# Mutating an antibody Fv against a bacterial HicB-like antitoxin

An acidic protein surface poses an awkward problem: a binder that covers its carboxylates must replace the water around them while also fitting the nonpolar patches in between. The target here, a bacterial HicB-like antitoxin domain-containing protein, offered such a mixture, with Glu19, Asp36 and Asp49 interspersed among Leu24, Ile34 and Met46.

Target sequence: MGWVDLKYPYKIETLSEEEGGGFLITYPDLPGCISDGDTIEEAIAMGEDARRAWIETRLEQGLEVPMPFSGANYSR

Starting Fv: VH: QVQLVQSGAEVKKPGSSVKVSCKASGYTFRLDISHWVRQAPGQGLEWIGWIILYYGYTEYNEKFKGKATITADESTNTAYMELSSLRSEDTAVYYCARYISRLQKQYWGQGTLVTVSS VL: DIQMTQSPSTLSASVGDRVTITCRSSQSLRNSNGKNYLEWYQQKPGKAPKLLIYKASNLQSGVPARFSGSGSGTEFTLTISSLQPDDFATYYCFQHYQFTSTFGQGTKVEVK

A model of the two together, with the target as the first chain:
């Protein structure tokens, strides 16, 4: 099983009307892996697409990929 | 509503560095992306990099890695772009742009002319 | 980095002409959810660029309906259905797929 296949935790948060509405997805273990969507389902789909690309880019560059649950900030 | 005001024009010698600021009025959102773009005289647009001010995440055009440094001060809603080891080909107008995709709104600064000459 | 190539580099046209500008990317800009991360910008001398089209085909608010965008994947087109005096400018395509961004080299639309 490669890093691309690992399950990474994510956070889903609502975006305020002032922020344009919808849902924000972030990956605590993967700095800069952030996306959004009009629905929770879309946010997850867009987020998982971003996560795969994030990991693939790191591997292509010969950089370390953080393990799931290694992130410092899991605040609610 | 939102206005982006950049620091003033600068004249620099080769080998020095420059730091351009871009201050936004209004509220900073979590998905606000600030881009830096330059345009040399008579030339096209060239993307330098971006920062997400709220999180501090950055990404750079490969050409500018090690040359440009993009930072932000979220508390003052200001982005910065610093170029090091300036050469004459770095003479250009430097733009900041703020993209707020959830609102489908985009704002551009007025541009900052950086002239590098001996 | 993704390369972006516009065609033509310069275009001479008259008011009322239909204008077509193409942009090709070195790799697909379409994500797994069908969204194309391609924008079109207009720029006039001494001014910052102005967003016309986002996600390949969506017209930005306040932009005249004579502008339209089409295409998907690696090939995209900006069309001006009936050129107006205000439309003489330089046009850029811009990709922001994933983590990096690239401008095309630009297409100058000038009076014939």
């Amino acid at each position: 099983m490669g890093w691309v296949d690992l399950k990474y935790p994510y956070k889903i948060e609502t975006l305020s009307e002032e922020e344009g509405g919808g849902f924000l997805i972030t990956y605590p273990d993967l700095p800069g892996c952030i996306s959004d969507g009009d629905t929770i389902e879309e946010a997850i789909a867009m987020g998982e697409d971003a996560r795969r690309a994030w990991i693939e880019t790191r591997l292509e560059q010969g950089l370390e990929v953080p393990m799931p649950f290694s992130g410092a900030n899991y605040s609610r | 509503q939102v206005q982006l005001v950049q620091s003033g024009a600068e004249v620099k010698k080769p080998g020095s560095s420059v730091k351009v600021s871009c201050k936004a009025s209004g509220y900073t959102f979590r998905l606000d992306i600030s881009h830096w773009v330059r345009q040399a005289p008579g030339q096209g647009l060239e993307w330098i990099g971006w920062i997400i001010l709220y999180y501090g995440y950055t990404e750079y055009n490969e050409k500018f890695k090690g040359k440009a440094t993009i930072t932000a001060d979220e508390s003052t809603n200001t982005a910065y772009m610093e170029l090091s080891s300036l050469r004459s080909e770095d003479t250009a107008v430097y733009y900041c742009a703020r993209y707020i995709s959830r609102l489908q709104k985009q704002y551009w600064g007025q541009g900052t002319l950086v002239t590098v000459s001996s | 980095d993704i390369q972006m190539t516009q065609s033509p580099s310069t275009l001479s046209a008259s008011v009322g002409d239909r204008v077509t500008i193409t942009c090709r990317s070195s790799q697909s800009l379409r994500n797994s959810n069908g969204k194309n991360y391609l924008e079109w910008y207009q720029q006039k001398p001494g001014k910052a660029p102005k967003l016309l089209i986002y996600k390949a085909s969506n017209l930005q608010s306040g932009v005249p309906a004579r502008f339209s965008g089409s295409g998907s994947g690696t090939e995209f087109t900006l069309t001006i259905s009936s050129l107006q005096p205000d439309d003489f400018a330089t046009y850029y395509c811009f990709q922001h797929y994933q983590f990096t961004s690239t401008f095309g080299q630009g297409t100058k639309v000038e009076v014939k």

Structures and binding outcomes alike were computer predictions, not measurements. Each design was built on, and compared with, the best one so far, called the working design. Antibody residues are labeled VH or VL and numbered sequentially along each chain; unlabeled residues belong to the target.

## VH I52G/S101D/R102S

VH Ile52 grazed Ile34, and VH Ser101 grazed Asp36. VH Arg102, in CDR-H3, formed salt bridges with Asp36 and Asp38 and hydrogen-bonded to the Gly21 backbone.

With these mutations, predicted binding appeared greatly diminished, and no reliable pose emerged. Removing a cation while adding a carboxylate beside two aspartates was a plausible cause.

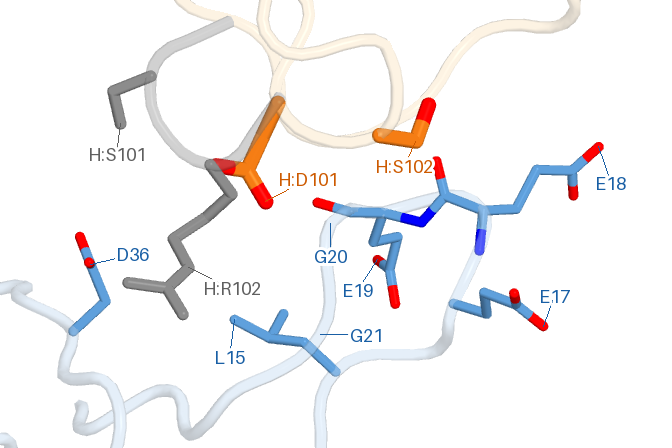
VH R102S/S101D laid onto the earlier pose near Glu19, Gly21 and Asp36, with old side chains gray, new ones orange and target residues blue. Each close-up shows one of several predicted models, with close polar atoms joined by dashes; some don't hold up in repeat predictions, and the text doesn't count them.

## VH Q104H and VL Q98R/S101A

VL Gln98, in CDR-L3, rested against Ala53, while VH Gln104 and VL Ser101 had no lasting target contacts.

The variant's predicted affinity was roughly maintained, and it was not adopted. VL Arg98 kept the Ala53 contact and paired with Asp49 and Glu56. Exposed salt bridges often barely repay the cost of shedding water, which may have applied here.

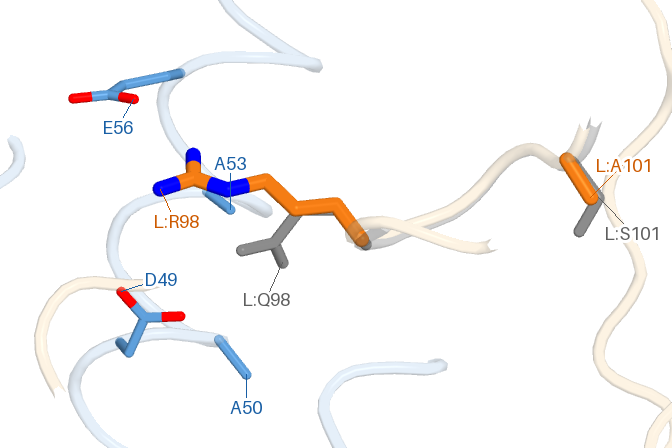
VL Q98R/S101A with Asp49, Ala53 and Glu56.

## VH Y55M/Y57L

Both tyrosines lay in CDR-H2, VH Tyr55 against Ile34 and VH Tyr57 against Pro31 and Gly32.

The binder's modeled grip loosened sharply, leaving no dependable pose. Flat rings may have suited this patch better than aliphatic chains, since glycine exposes backbone on which a ring can lie.

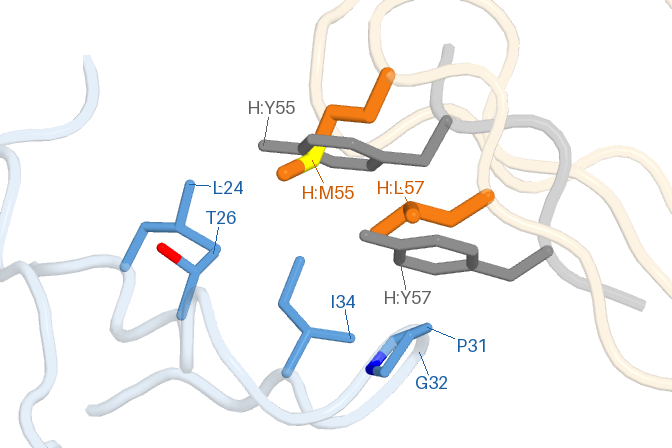
VH Y55M/Y57L with Pro31, Gly32 and Ile34.

## VH Y57F/L103M

VH Tyr57 covered Pro31 and Gly32, and VH Leu103 touched Glu19 and Gly20.

Predicted binding appeared essentially unaffected, so the working design stood. VH Phe57 kept both contacts and added Tyr74, while VH Met103 retained only Glu19. The tyrosine hydroxyl seemed dispensable.

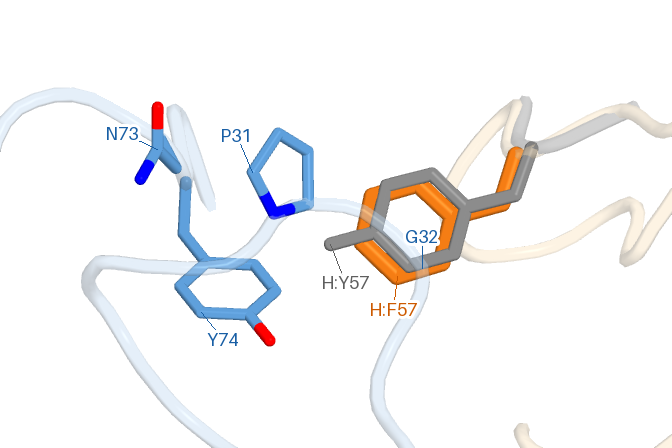
VH Y57F with Pro31, Gly32 and Tyr74.

## VH R30A and VL F99Y

VH Arg30, in CDR-H1, bridged Glu13 and Glu19, hydrogen-bonded to the Thr14 backbone and leaned on Leu24. VL Phe99 contacted Ala53 and Trp54.

Computed affinity fell steeply, and no pose could be trusted. Alanine could replace none of the arginine's polar side-chain interactions, making it the likelier cause, although the added VL hydroxyl was not tested alone.

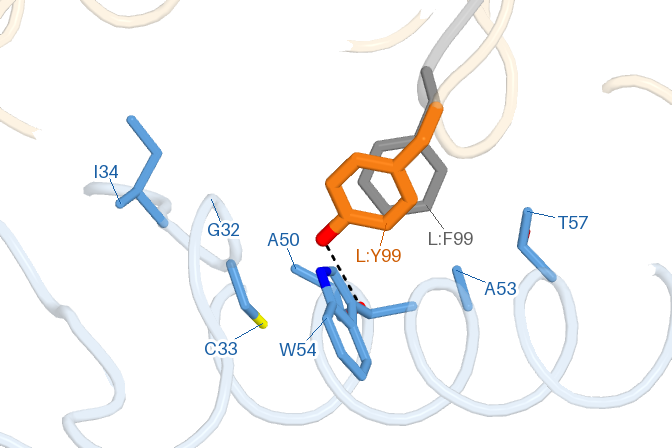
VL F99Y with Ala53, Trp54 and Thr57.

## VL N33Q/K35I

In CDR-L1, VL Asn33 touched Met46, and VL Lys35 formed a salt bridge with Glu42.

The predicted grip tightened, and this became the working design. VL Gln33 stayed on Met46, and VL Ile35 joined it, giving up the salt bridge. Covering an exposed methionine was probably worth more than that ion pair, though the two mutations could not be separated.

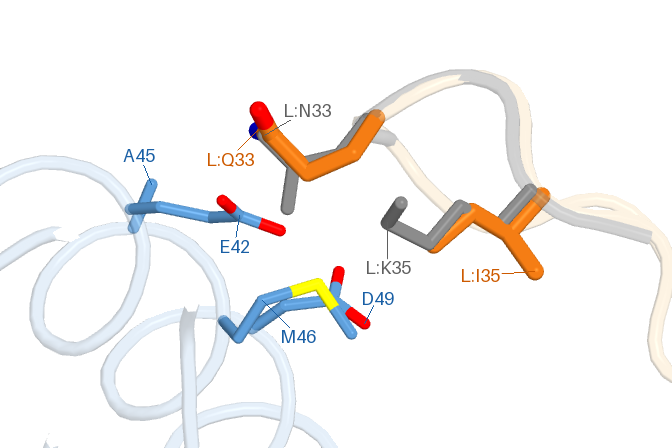
VL N33Q/K35I with Glu42, Met46 and Asp49.

## VH Y54F/Y55W/Y57R/S101R

VH Tyr54 had no steady partner. VH Tyr55 and VH Tyr57 together covered Pro31, Gly32 and Ile34, and VH Ser101 brushed Asp36.

Modeled binding appeared diminished. VH Trp55 spread over Thr26, Gly32 and Ile34, VH Arg57 lay against Gly32 and Trp54, and VH Arg101 paired with Asp36. However, VH Arg30 lost its Thr14 hydrogen bond and VH Leu31 lost Leu15, suggesting that the added bulk unsettled CDR-H1.

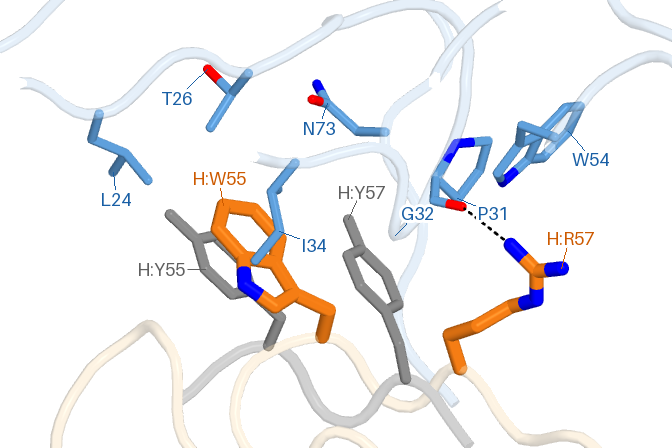
VH Y57R/Y55W with Thr26, Gly32, Ile34 and Trp54.

## VH Y55F and VL N31D

VH Tyr55 rested on Ile34, while VL Asn31 skimmed Met46 and Asp49.

The variant's predicted affinity decreased. VH Phe55 kept Ile34 and VL Asp31 met Met46, but VL Ile35 lost that methionine. A new carboxylate near Asp49 may have disturbed the loop.

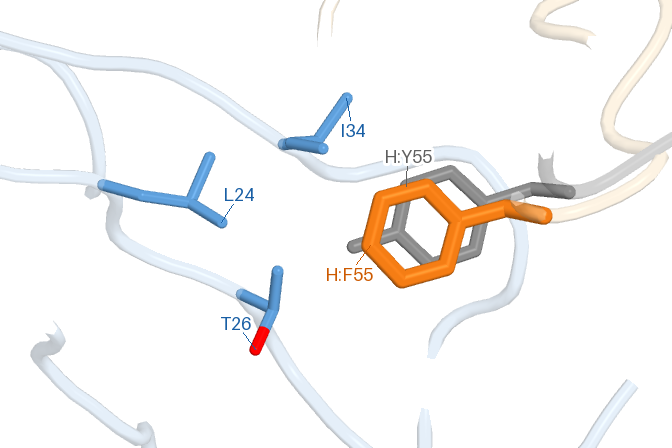
VH Y55F with Leu24, Thr26 and Ile34.

## VH L31V/L103F and VL S32K

VH Leu31 nestled among Leu15, Leu24 and Asp36. VH Leu103 touched Glu19 and Gly20, and VL Ser32 hydrogen-bonded to Asp49.

The computed grip loosened greatly, and the pose shifted. VH Val31 reached only Leu24, VH Phe103 moved to Asp36 and Met46, and VL Lys32 sat near the like-charged Arg52. Poorer fit and repulsion could both have contributed.

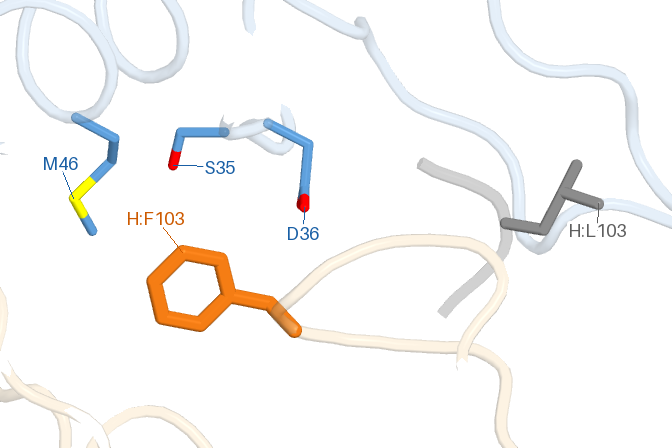
VH L103F with Ser35, Asp36 and Met46, the old binder laid onto the new pose.

## VH F29W/R102K and VL S32D/F99L

VH Phe29 lay against Glu18 and Glu19, and VH Arg102 held Asp36, Asp38 and the Gly21 backbone. VL Ser32 bonded to Asp49, and VL Phe99 covered Ala53 and Trp54.

Predicted binding appeared weaker. VH Trp29 lost Glu18, and VL Leu99 contacted Trp54 and Thr57. VH Lys102 kept the Asp38 salt bridge but lost the Asp36 bridge and Gly21 bond, probably because lysine lacks arginine's broad fan of donors. VL Asp32 paired with Arg52 but approached Asp49, so either charge at this position had met a repulsive neighbor.

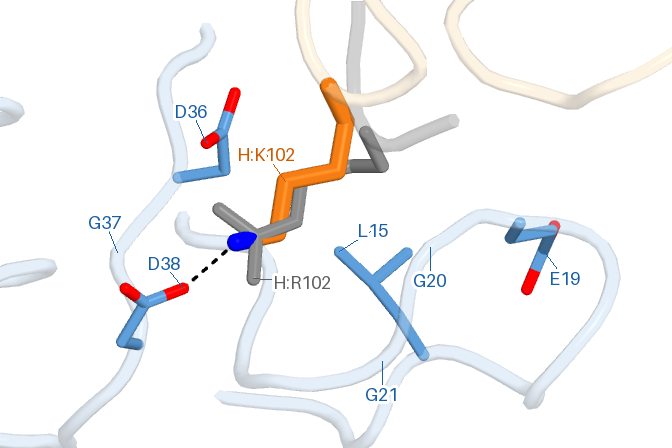
VH R102K with Gly21, Asp36 and Asp38.

## VH L31R/Y54W/Y57Q/R102N

VH Leu31 contacted Leu15, Leu24 and Asp36, and VH Tyr57 covered Pro31, Gly32 and Ile34. VH Arg102 bridged Asp36 and Asp38, whereas VH Tyr54 was unengaged.

Modeled affinity dropped drastically, with no credible pose. The design put charge among leucines, removed a ring and neutralized the aspartates' partner; any of these might have sufficed.

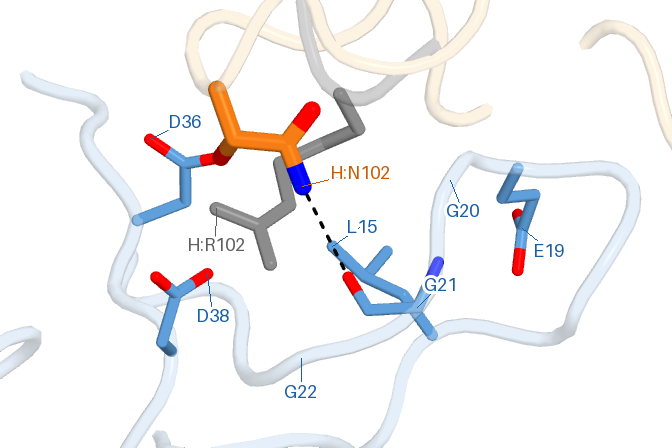
VH R102N with Gly21, Asp36 and Asp38.

## VH F29S/I33Y and VL Q98R/F99T

VH Phe29 touched Glu18 and Glu19, and VH Ile33 had no stable contact. VL Gln98 and VL Phe99 shared Ala53, the latter also meeting Trp54.

The predicted grip tightened, and all four mutations entered the working design. VL Arg98 now paired with Glu56 and Glu60, while VL Thr99 kept Trp54 and hydrogen-bonded to Thr57. VH Ser29 and VH Tyr33 made only glancing contacts, but the VH Arg30 backbone bonded to Glu19 and framework VH Glu62 to Gln61. Because VL Q98R had earlier appeared in a neutral design, any benefit from it probably depended on context.

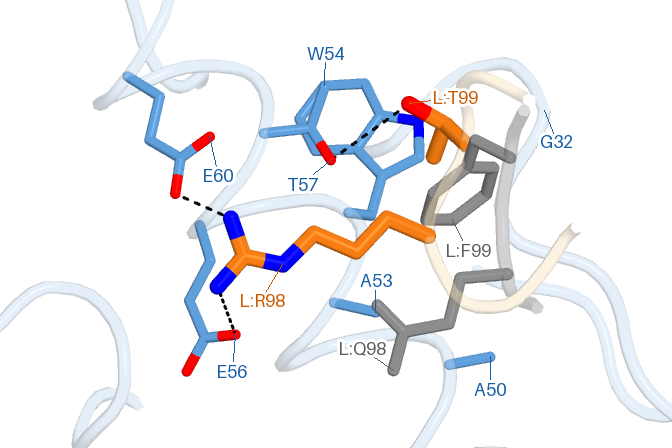
VL F99T/Q98R with Trp54, Glu56, Thr57 and Glu60.

## VH D32E/Y99R/S101M

VH Asp32 and VH Tyr99 had no steady target contacts, and VH Ser101 only brushed Asp36.

Computed binding appeared enhanced, and this became the working design. None of the new side chains engaged the target consistently, and VH Leu103 lost Gly20, so contacts did not explain the gain. Loop shape or added positive charge might have mattered.

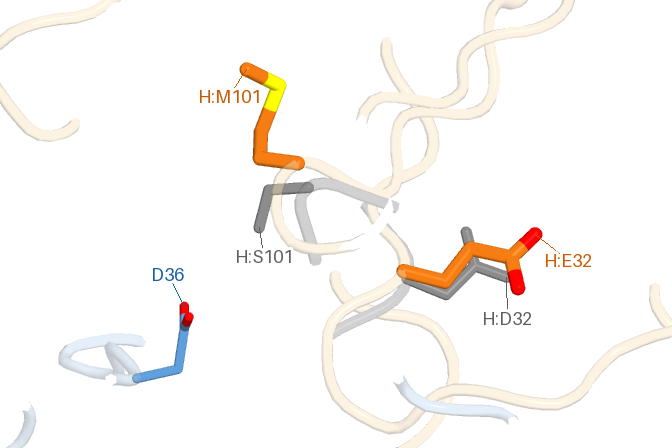
VH S101M/D32E with Asp36.

## VH L31A and VL Q33N/R98N

VH Leu31 sat among Leu15, Leu24, Ile34 and Asp36. VL Gln33 touched Met46, and VL Arg98 bridged Glu56 and Glu60.

Predicted affinity decreased sharply. VH Ala31 scarcely reached Leu24 and Ile34. VL Asn33 gained hydrogen bonds to Ala45 and Asp49, and VL Asn98 to Thr57, but these apparently could not offset the vacated hydrophobic patch and lost salt bridges.

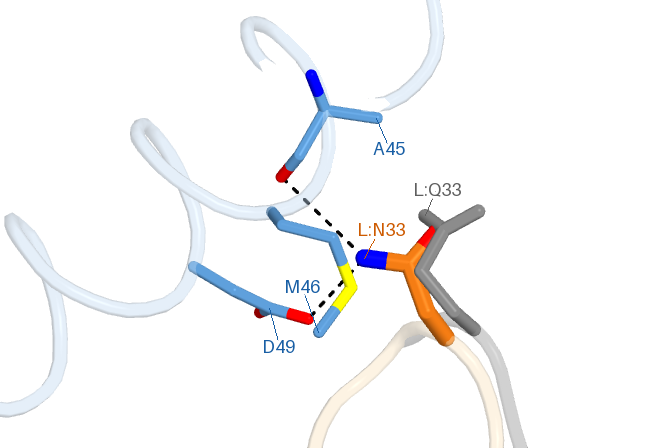
VL Q33N with Ala45, Met46 and Asp49.

## VL I35P/T100S

VL Ile35 lay against Met46, and VL Thr100 skimmed Thr57 and Gln61.

The modeled grip loosened. VL Pro35 hardly reached Met46, VL Ser100 had no lasting contact, and VH Leu31 lost Ile34. Proline probably covered the methionine poorly and may also have constrained the loop.

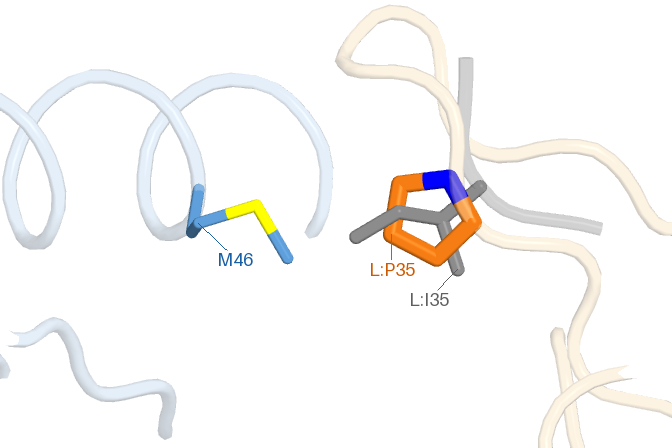
VL I35P with Met46.

## VH S29P/Y57W and VL S32F/T100Q

VH Ser29 grazed Glu19, and VH Tyr57 covered Pro31 and Gly32. VL Ser32 bonded to Asp49 through both side chain and backbone, and VL Thr100 skimmed Thr57 and Gln61.

Predicted binding appeared diminished. VH Pro29 and VL Gln100 remained marginal. VH Trp57 added Thr26 and Ile34, but VH Leu31 lost Leu15. VL Phe32 lay against Asp49 without hydrogen bonding, a likely penalty for covering a carboxylate.

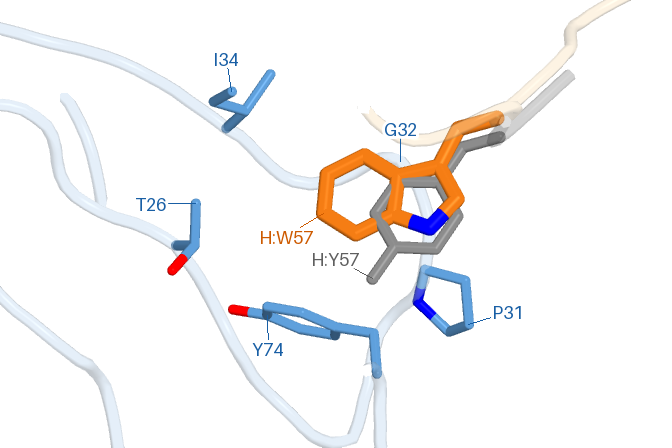
VH Y57W with Thr26, Pro31, Gly32 and Ile34.

## VH R102P and VL N31G

VH Arg102 bonded to the Gly20 and Gly21 backbones and bridged Asp36 and Asp38. VL Asn31 rested against Asp49.

Computed affinity fell markedly, and the binder changed pose. VH Pro102 landed on Met46, VL Gly31 scarcely met Asp49, and VH Arg30 lost its bonds to Thr14 and Glu19. Proline offers neither charge nor hydrogen-bond donors, so an anchor had probably been removed.

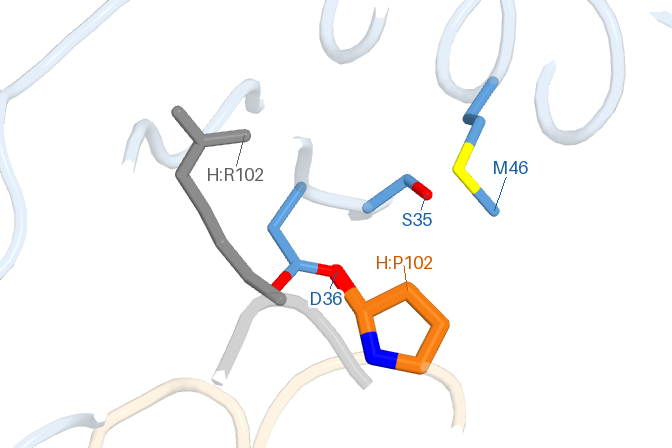
VH R102P with Ser35, Asp36 and Met46, the old binder laid onto the new pose.

## VH S29F/L31Y

VH Ser29 brushed Glu19, while VH Leu31 contacted Leu15, Leu24, Ile34 and Asp36.

The predicted grip loosened greatly, again with a shifted pose. VH Tyr31 kept only Leu24 and Ile34, VH Phe29 took over Leu15, and VH Arg30 lost its bonds to Glu13 and Thr14. Earlier working designs had accommodated VH Phe29, so an oversized tyrosine was the stronger suspect.

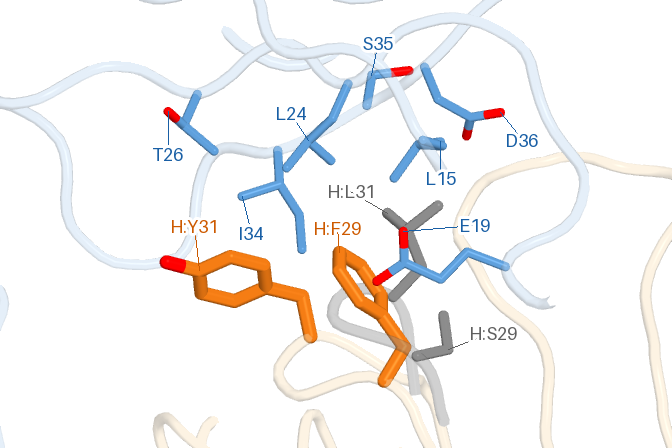
VH L31Y/S29F with Leu15, Glu19, Leu24 and Ile34.

## The final design and what the site favored

The best design carried VH F29S/D32E/I33Y/Y99R/S101M and VL N33Q/K35I/Q98R/F99T. Its interface was confidently modeled, and its predicted binding was far stronger than that of the starting Fv.

Final Fv: VH: QVQLVQSGAEVKKPGSSVKVSCKASGYTSRLEYSHWVRQAPGQGLEWIGWIILYYGYTEYNEKFKGKATITADESTNTAYMELSSLRSEDTAVYYCARRIMRLQKQYWGQGTLVTVSS VL: DIQMTQSPSTLSASVGDRVTITCRSSQSLRNSQGINYLEWYQQKPGKAPKLLIYKASNLQSGVPARFSGSGSGTEFTLTISSLQPDDFATYYCFQHYRTTSTFGQGTKVEVK

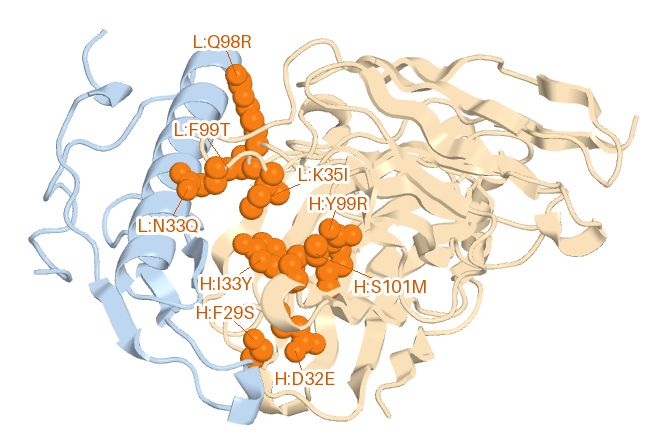
The final complex, with the target pale blue, the binder pale orange and side chains that differ from the start as orange spheres.

Because mutations came in groups, these preferences remained inferences. The predictions favored a core of VH Arg30 facing Glu13 and Glu19, VH Arg102 joining Asp36 and Asp38 to the glycine loop, and VH Leu31 fitted among Leu15, Leu24 and Ile34. Every design replacing one of these fared worse. VH position 57 suited a tyrosine or phenylalanine ring over Pro31 and Gly32.

In VL, the predictions favored a small, neutral hydrogen-bond donor at position 32 for Asp49, with glutamine at 33 and isoleucine at 35 around Met46. Arginine at 98, facing Glu56 and Glu60, worked alongside threonine at 99 against Trp54.

They argued against resizing VH Leu31, substituting even lysine for VH Arg102, putting charge or bulk at VL position 32, adding carboxylates beside the target's aspartates, and enlarging CDR-H2 side chains for extra contacts at the core's expense.